Fitting a two-helix minibinder to a DUF5655 domain

The target is a DUF5655 domain-containing protein, and the site considered here is built almost entirely from its helices. It poses a mixed chemical problem. Much of the surface is greasy: L11, L14, L18, F28, V31, L104, L108, L128 and V129 all want to be covered by nonpolar side chains. Scattered among them are groups that do not like being buried without a partner: the acids D10, D12 and D24, the bases K35 and R105, and the amides Q101 and Q112. A binder has to cover the grease and still answer the polar groups.

Target: MSDLPPQEQDLDALAASLRADASDIGVFFQVLAAKLSDAMPGAVDLEREGGLFKKDHPVKKISLRAGDDVFEAELRHGAVASRHAHAVRGITLRSEELDFQAWLRALLGVLQSRAQSSAEASAALRSLVT

The binder is a 64-residue minibinder.

Starting design: QEEEEEEEAEEAARRFAELIERLFEELDRLAESGDPNPEVVAQIRFKLQIAYILFALAIEELEQ

Predicted complex (target, then binder):
């Protein structure tokens, strides 16, 4: 059934189906946080839920710095509040709220553009797809 | 310069399309097993979503 190479139109149909099936944002968010934090430990900060006495502390917020780009995403009740900002010397110059899919696309684009000059960005991209 | 960027985008698109195909094949094999480990399924679905976005970025570069 799938021994033929995919065509571009077939991939578009699969992509639409994949978006429709990506309903468990919480699981996705936890996997994303773990992979980014492992690959970019100096650039990623994670905030976790829960009190000092609880066993489980799932990630609530991801903060990532890639050069002048700052990416923040916070999981709230099954939805993600996402922001992409430009900051220079600790001063935020621009900030934009994005839906999570647009945020993720912007993040991946920045990592991709930096991959040739940043081993950390290159490692993060590799980790995300392997 | 522009030709090099298009060649890189075409190669990236091909690479990610092949990855997407392999990941779907793996997902199909797990579905056929009848009792797939949900953590494994979640990891494959994660990679599919990332690979699709990277594929879309490459395609957008070609449309410029």
């Amino acid at each position: 059934m799938s021994d033929l190479p995919p065509q571009e139109q077939d991939l578009d149909a699969l992509a639409a189906s994949l978006r429709a099936d990506a309903s468990d944002i919480g699981v996705f968010f936890q996997v994303l946080a773990a992979k980014l934090s492992d690959a970019m430990p100096g650039a990623v900060d994670l905030e976790r839920e829960g009190g000092l006495f609880k066993k489980d502390h799932p990630v609530k917020k991801i903060s990532l710095r890639a050069g002048d780009d700052v990416f923040e995403a916070e999981l709230r009740h099954g939805a993600v509040a996402s922001r992409h900002a430009h900051a220079v010397r600790g001063i935020t110059l621009r900030s934009e709220e994005l839906d999570f899919q647009a945020w993720l696309r912007a993040l991946l684009g920045v990592l991709q553009s930096r991959a040739q000059s940043s081993a950390e960005a290159s490692a993060a991209l590799r980790s995300l797809v392997t | 310069q522009e030709e090099e960027e298009e060649e890189e985008a075409e190669e990236a698109a091909r690479r990610f399309a092949e990855l997407i195909e392999r990941l779907f094949e793996e997902l199909d094999r797990l579905a056929e097993s009848g009792d797939p480990n949900p953590e494994v399924v979640a990891q494959i679905r994660f990679k599919l979503q990332i690979a699709y976005i990277l594929f879309a970025l490459a395609i957008e570069e070609l449309e410029q």

In the starting model, helix 2 does most of the work. F46 lies across target residues F28, V31, L32, K35 and L128, while I50, I53 and L57 cover the area around L104, R105 and L108. K47 hydrogen-bonds to the backbone of T130, and E60 forms a salt bridge with R105. Helix 1 adds L19 against V129, I20 against L11 and F24 against L14. Structures and outcomes alike are computed here; nothing has been measured in a laboratory. Each variant is compared with the reference, meaning the best design so far.

The first variant is I20W/A42Q/R45Y/Y52A. The predicted effect is strongly negative, and the reference stays. In the reference, I20 touches L11 and Y52 touches A15, A42 only grazes V27, and R45 has no lasting partner. The variant yields no placement reliable enough to read new contacts from. Tryptophan may simply be too large for the space I20 fills, but four simultaneous changes leave that open.

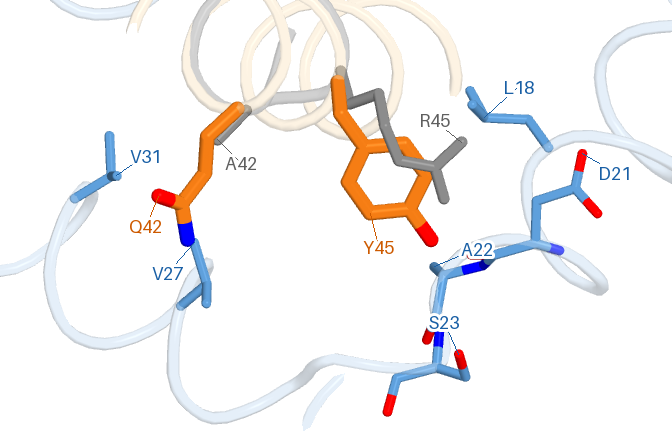
Close-up of R45Y and A42Q, with the variant laid onto the earlier design's pose: old side chains gray, new ones orange, and target residues including L18, V27 and V31 blue. Here and below, any dashes link polar atoms that lie close in one sampled model; the text counts only contacts that most of the models share.

Next comes E6R/D28R/F46A/Y52K. The modelled interface deteriorates badly, so nothing is carried forward. E6 and D28, both on helix 1, have no steady target partner to lose. F46 has its broad nonpolar patch and Y52 has A15, but the variant's own pose is too uncertain to show what replaces them. The contacts cannot say which of the four changes matters.

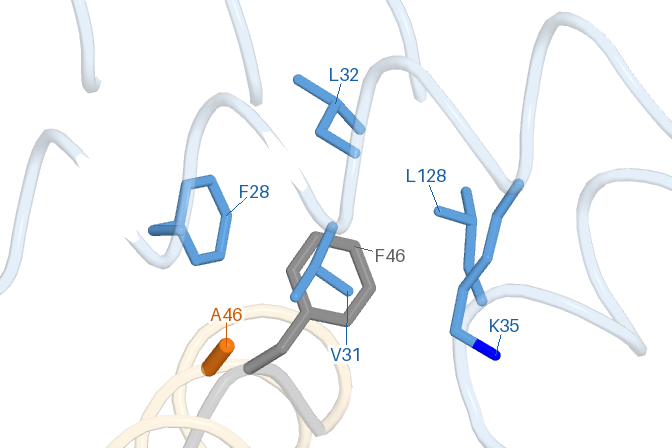
Close-up of F46A with target residues F28, V31, L32, K35 and L128.

The variant L19V/F46L/Y52R/L57E touches both helices. Its predicted effect is also strongly negative, and the reference is unchanged. L19 rests on V129, and L57 covers R105 and L108. Again the model gives no dependable arrangement. One likely contributor is L57E, since a charged side chain is a poor match for greasy L108, even with R105 nearby.

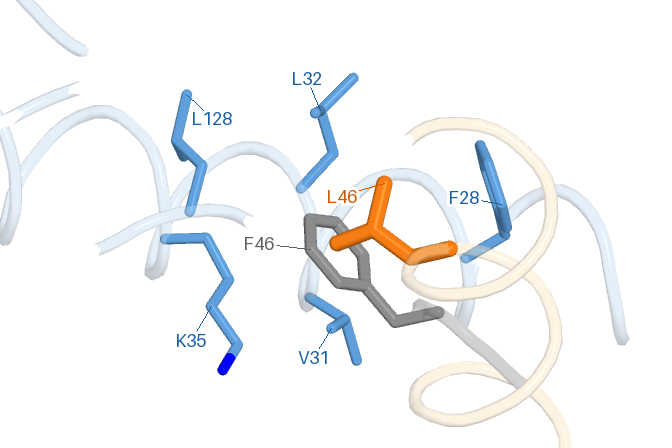
Close-up of F46L with target residues F28, V31, L32, K35 and L128.

In F46M/K47N/I50Y/L54N, all four substitutions fall on helix 2. The modelled interface gets much worse, and the reference holds. I50 sits among L104, L108, L128 and V129, with L54 brushing the same nonpolar region, and K47 supplies the hydrogen bond to T130's backbone. No trustworthy new pose emerges. I50Y and L54N both bring polar groups into greasy surroundings, which plausibly hurts.

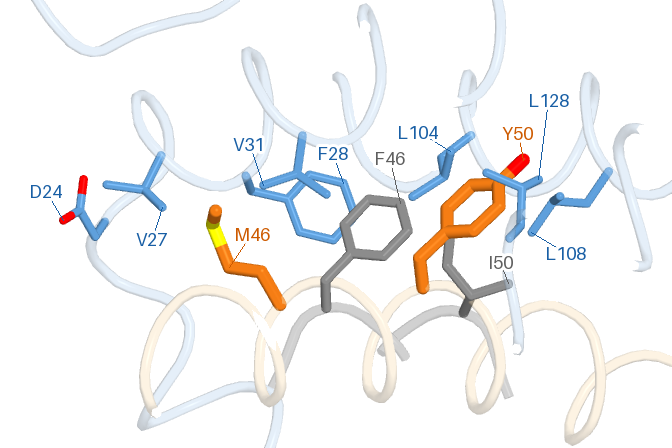
Close-up of I50Y and F46M, with the variant laid onto the earlier design's pose, near target residues F28, V31, L104, L108 and L128.

Then there is L19D/R45K/A51I/Y52W. The predicted effect is negative, and large; the starting design remains the reference. R45K keeps its positive charge, and A51 merely skims V129 beforehand. L19D is the starkest change, replacing a nonpolar side chain against V129 with an acid, and that mismatch may be a cause. The model's placement is too unsure to confirm it.

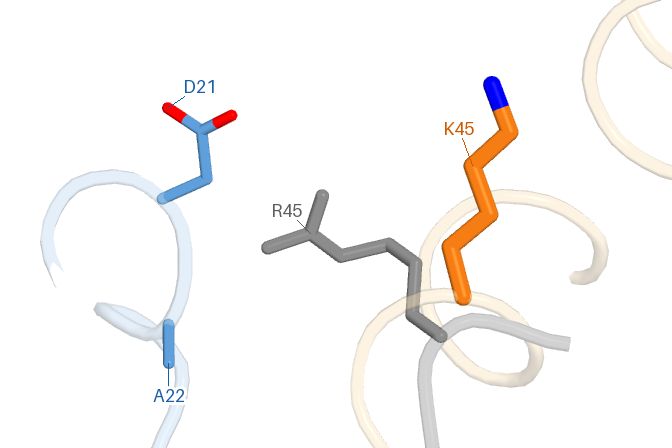
Close-up of R45K, with the variant laid onto the earlier design's pose, near target residues D21 and A22.

The variant F16N/Q43M/Q49W/L57N gives a pose that can be read. Its modelled interface deteriorates sharply, and the reference stays put. W49 reaches much further than Q49 did, adding A15, F100, Q101 and L104 to L18 and F28, and M43 settles on V31. But N57 gives up R105 and L108 for a hydrogen bond and contact with Q112, and N16 loses a glancing touch on the same residue. The binder moves, and E21, Y52 and F55 lose their contacts with P6, A15 and L11. Losing nonpolar cover at position 57 may outweigh what tryptophan gains.

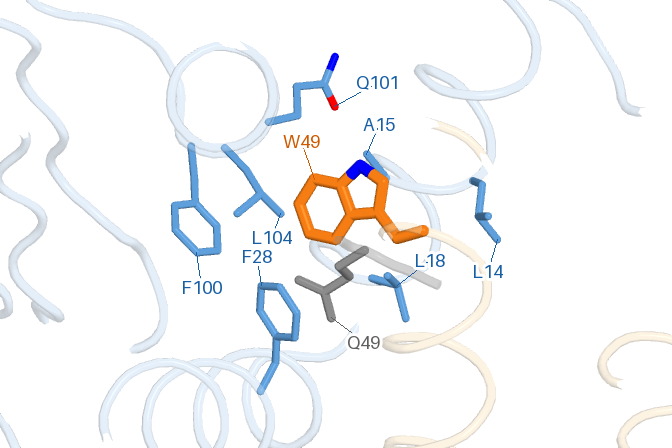
Close-up of Q49W with target residues L14, A15, L18, F28, F100, Q101 and L104.

F16K/E21H/Q49D also shifts the binder, and the predicted effect is strongly negative. The reference is kept. D49 holds on to F28 but loses L18, K16 no longer reaches Q112, and H21 leaves P6. Y52 and F55 lose A15 and L11 as well. An acid at position 49 probably suits this nonpolar stretch less well than neutral glutamine.

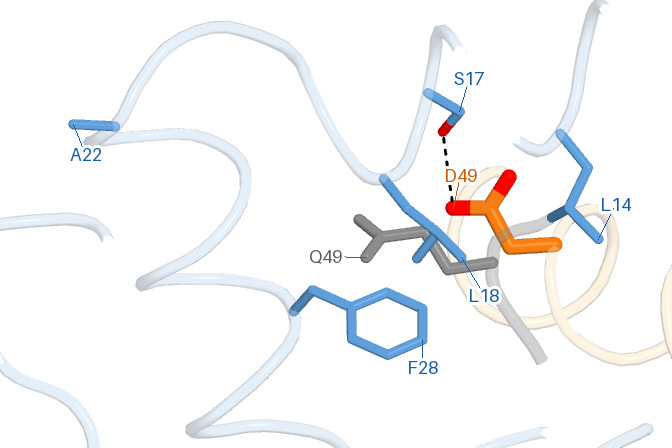
Close-up of Q49D with target residues L14, S17, L18, A22 and F28.

With F46I/L48Y/F55M/E60Y, the modelled interface again worsens by a wide margin, leaving the reference as it was. L48 only skims L18 beforehand, whereas F55 rests on L11 and E60 pairs with R105. No new contact can be trusted. E60Y removes the negative charge that answers R105, a reasonable suspect among the four.

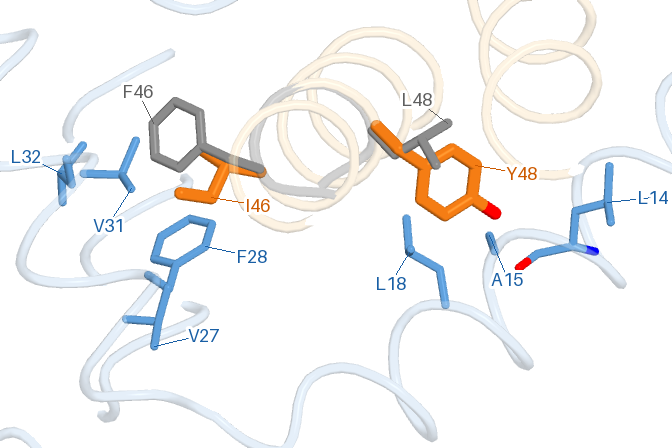
Close-up of F46I and L48Y, with the variant laid onto the earlier design's pose, near target residues L14, L18, F28, V31 and L32.

L19I/I20L/L57I exchanges one greasy side chain for another at each position. The predicted effect is negative, though less severe than in the variants above, and the reference survives. I57 keeps R105 and L108. On helix 1, I19 has only a light touch on V129, L20 swaps its contact with L11 for a faint one with L14, and E21 loses P6. Since size and polarity hardly change, side-chain shape may be what matters.

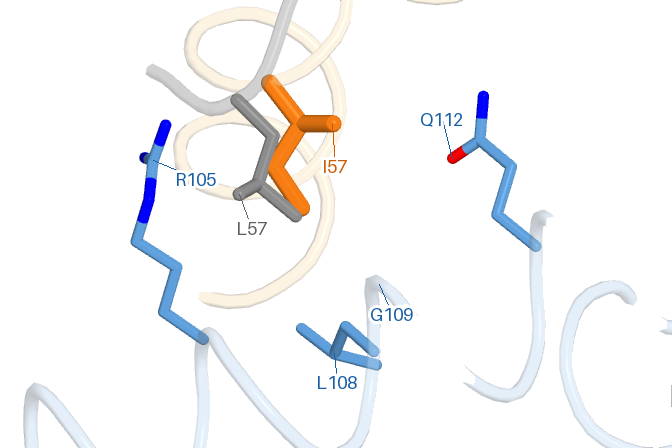
Close-up of L57I with target residues R105, L108, G109 and Q112.

Now F16Y/Q49H/E61K. The modelled interface improves, and all three substitutions are carried forward into a new reference. H49 keeps L18 and F28, adds L14 and forms a hydrogen bond with Q101. Y16 still just grazes Q112, and K61 gains a similar light touch. Y52 trades A15 for D10, while E21 and F55 lose P6 and L11. Histidine offers both a ring and polar nitrogens, which may suit a spot where grease meets an amide, though the three changes are not separated.

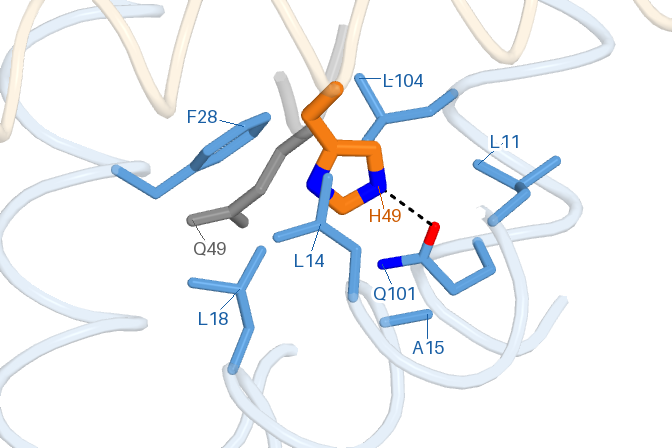
Close-up of Q49H with target residues L11, L14, A15, L18, F28, Q101 and L104.

Against this new reference, R45G/A51L/L54M/E60D makes the modelled interface plainly worse, so it is set aside. R45 now forms a salt bridge with D24, and G45 loses it. The other positions look healthy: L51 rests on V129, M54 keeps L108 and L125 and adds Q112, and D60 still pairs with R105. The pose moves, F24 gains L14, and L19 and Y52 lose V129 and D10. The missing positive charge opposite D24 is a plausible reason.

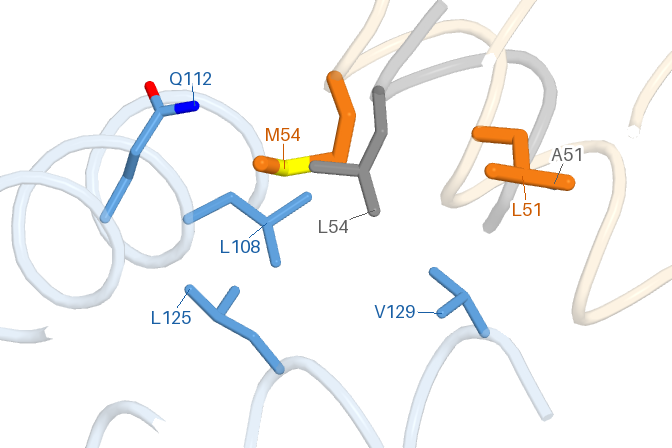
Close-up of L54M and A51L with target residues L108, Q112, L125 and V129.

The variant F46A/I53V/A56Q/A58T trims two nonpolar side chains and adds two polar ones. Its predicted effect is positive, and all four substitutions join the reference. A46 keeps F28 and V31 but gives up L32, K35 and L128; V53 keeps R105 and L108 but not L104. Q56 does little beyond grazing R105. T58 gains a hydrogen bond with Q112, where A58 had no partner. On helix 1, I20 regains L11 and F24 reaches Q7 and D10, while Y52 leaves D10. Threonine's hydroxyl can hydrogen-bond where alanine's methyl cannot, which may help, but the credit belongs to the group. F46A also appeared in a variant that fared badly, so its effect seems to depend on its companions.

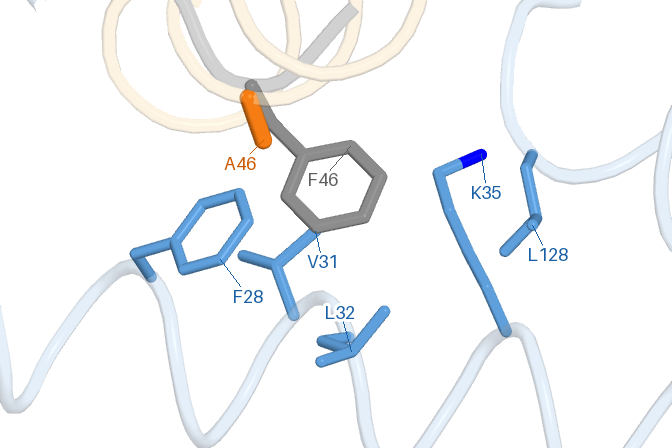
Close-up of F46A with target residues F28, V31, L32, K35 and L128.

From here, A51T/Y52K/E63Q leaves the predicted outcome essentially level, and the reference is retained. Y52 had been resting on L11 and hydrogen-bonding to D12; K52 has no steady partner. T51 still only skims V129, and Q63, like E63, touches nothing. The binder shifts: I20 loses L11, and F24 leaves Q7 and D10 for R19. L27 gains L18, and D28 forms a salt bridge with R19. These new contacts may offset the lost ones.

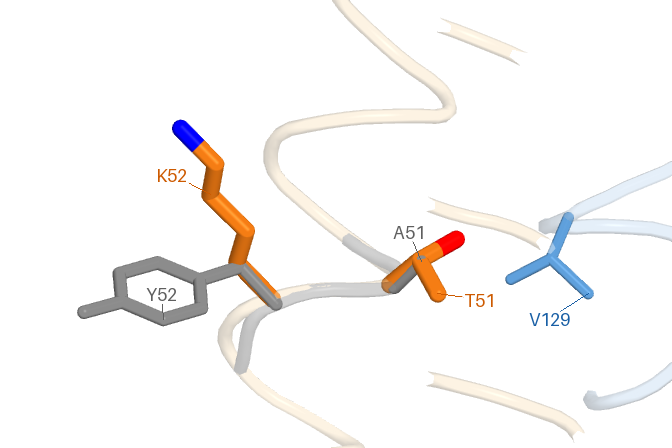
Close-up of Y52K and A51T, with the old binder laid onto the new pose, near target residue V129.

L19P/Y52K/F55L/E60A follows. The modelled interface deteriorates severely, and the reference does not change. L19 had V129 and E60 had R105, while F55 had no steady contact by this stage. No reliable pose is left to compare. Proline tends to disrupt a helix, so L19P is a likely problem, alongside the loss of E60's charge.

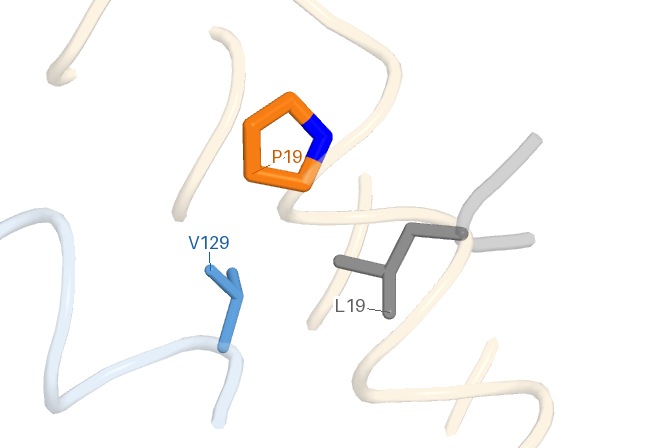
Close-up of L19P, with the variant laid onto the earlier design's pose, near target residue V129.

Q43I/V53L/F55I looks conservative in part, yet the predicted effect is strongly negative, and the reference stands. I43 has a weaker hold on V31 than Q43 did, with a light touch on V27. L53 exchanges R105 for L104 and keeps L108; position 55 is without a contact either way. Elsewhere A42 gains V27, F24 loses Q7 and D10, and R45 loses L14. These changes do not fully explain so large a drop.

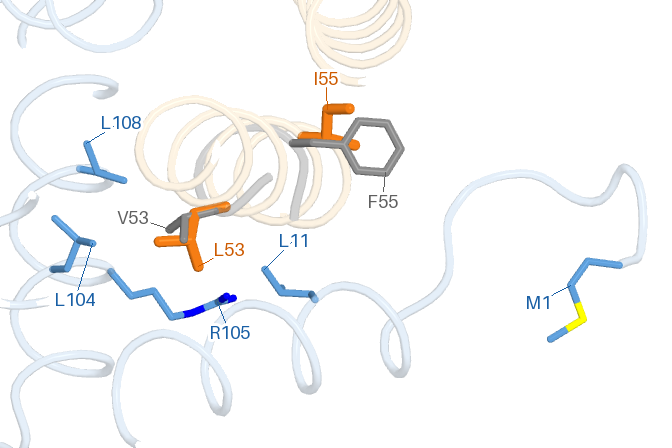
Close-up of V53L and F55I with target residues M1, L11, L104, R105 and L108.

R45E/L54F/L57K reverses one charge and introduces another. The modelled interface deteriorates heavily, and the reference is unchanged. R45 had contacted L14 and paired with D24, L54 had covered L108 and L125, and L57 had covered R105 and L108. The new arrangement cannot be read with confidence. Like charges are the likely trouble: glutamate facing D24, and lysine beside R105.

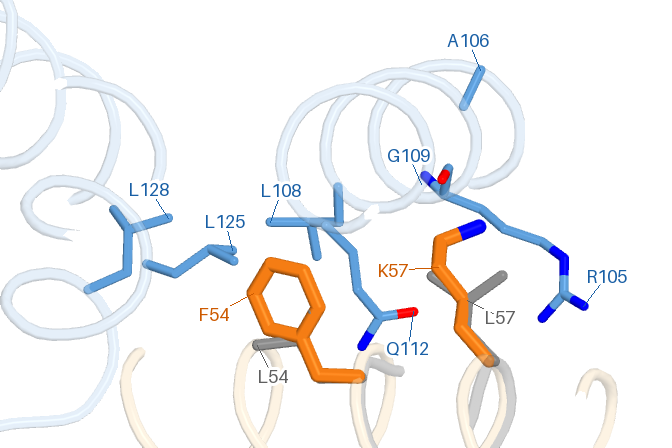
Close-up of L54F and L57K, with the variant laid onto the earlier design's pose, near target residues R105, L108, Q112, L125 and L128.

The overall best is therefore the design that combines F16Y/Q49H/E61K with F46A/I53V/A56Q/A58T. It is predicted to do better than the starting design, and its modelled interface is a confident one.

Final design: QEEEEEEEAEEAARRYAELIERLFEELDRLAESGDPNPEVVAQIRAKLHIAYVLFQLTIEKLEQ

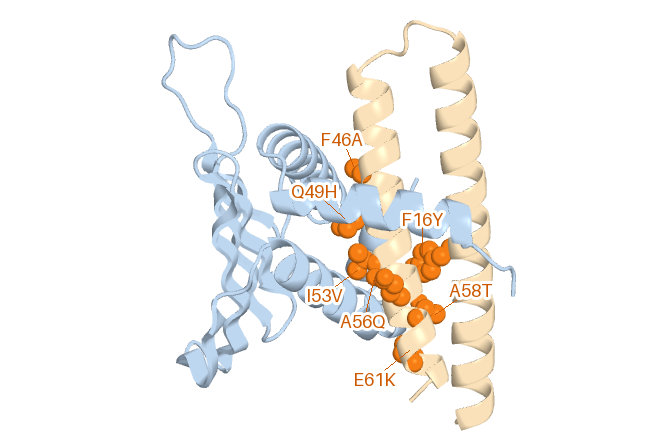
The whole final complex, target in pale blue and binder in pale orange, with the side chains that differ from the start shown as orange spheres.

What do the predictions favor against this target? Above all, a nonpolar stripe along helix 2. I50, V53, L54 and L57 cover F28, L104, R105, L108, L125, L128 and V129 between them, and the polar or charged replacements tried at 50, 54 and 57 all came in variants that did worse. Position 46 can be as small as alanine in the right company, still meeting F28 and V31.

Around that stripe, the predictions favor matched polar partners: a positive charge at 45 for D24, a negative one at 60 for R105, histidine at 49 for Q101 and its greasy neighbors, and perhaps threonine at 58 for Q112. K47 keeps its hydrogen bond to T130's backbone, although it also sits close to the like-charged K35.

On helix 1, leucine at 19 against V129 and isoleucine at 20 against L11 are the safer choices, with F24 adding contacts near Q7, D10 and L11. Position 52 looks more forgiving, since Y52K appeared in a variant that held level. The things to avoid are an acid or proline at 19, an acid at 49, and charge at 57. Because substitutions were always made in groups, each of these remains a well-supported suspicion rather than an isolated effect.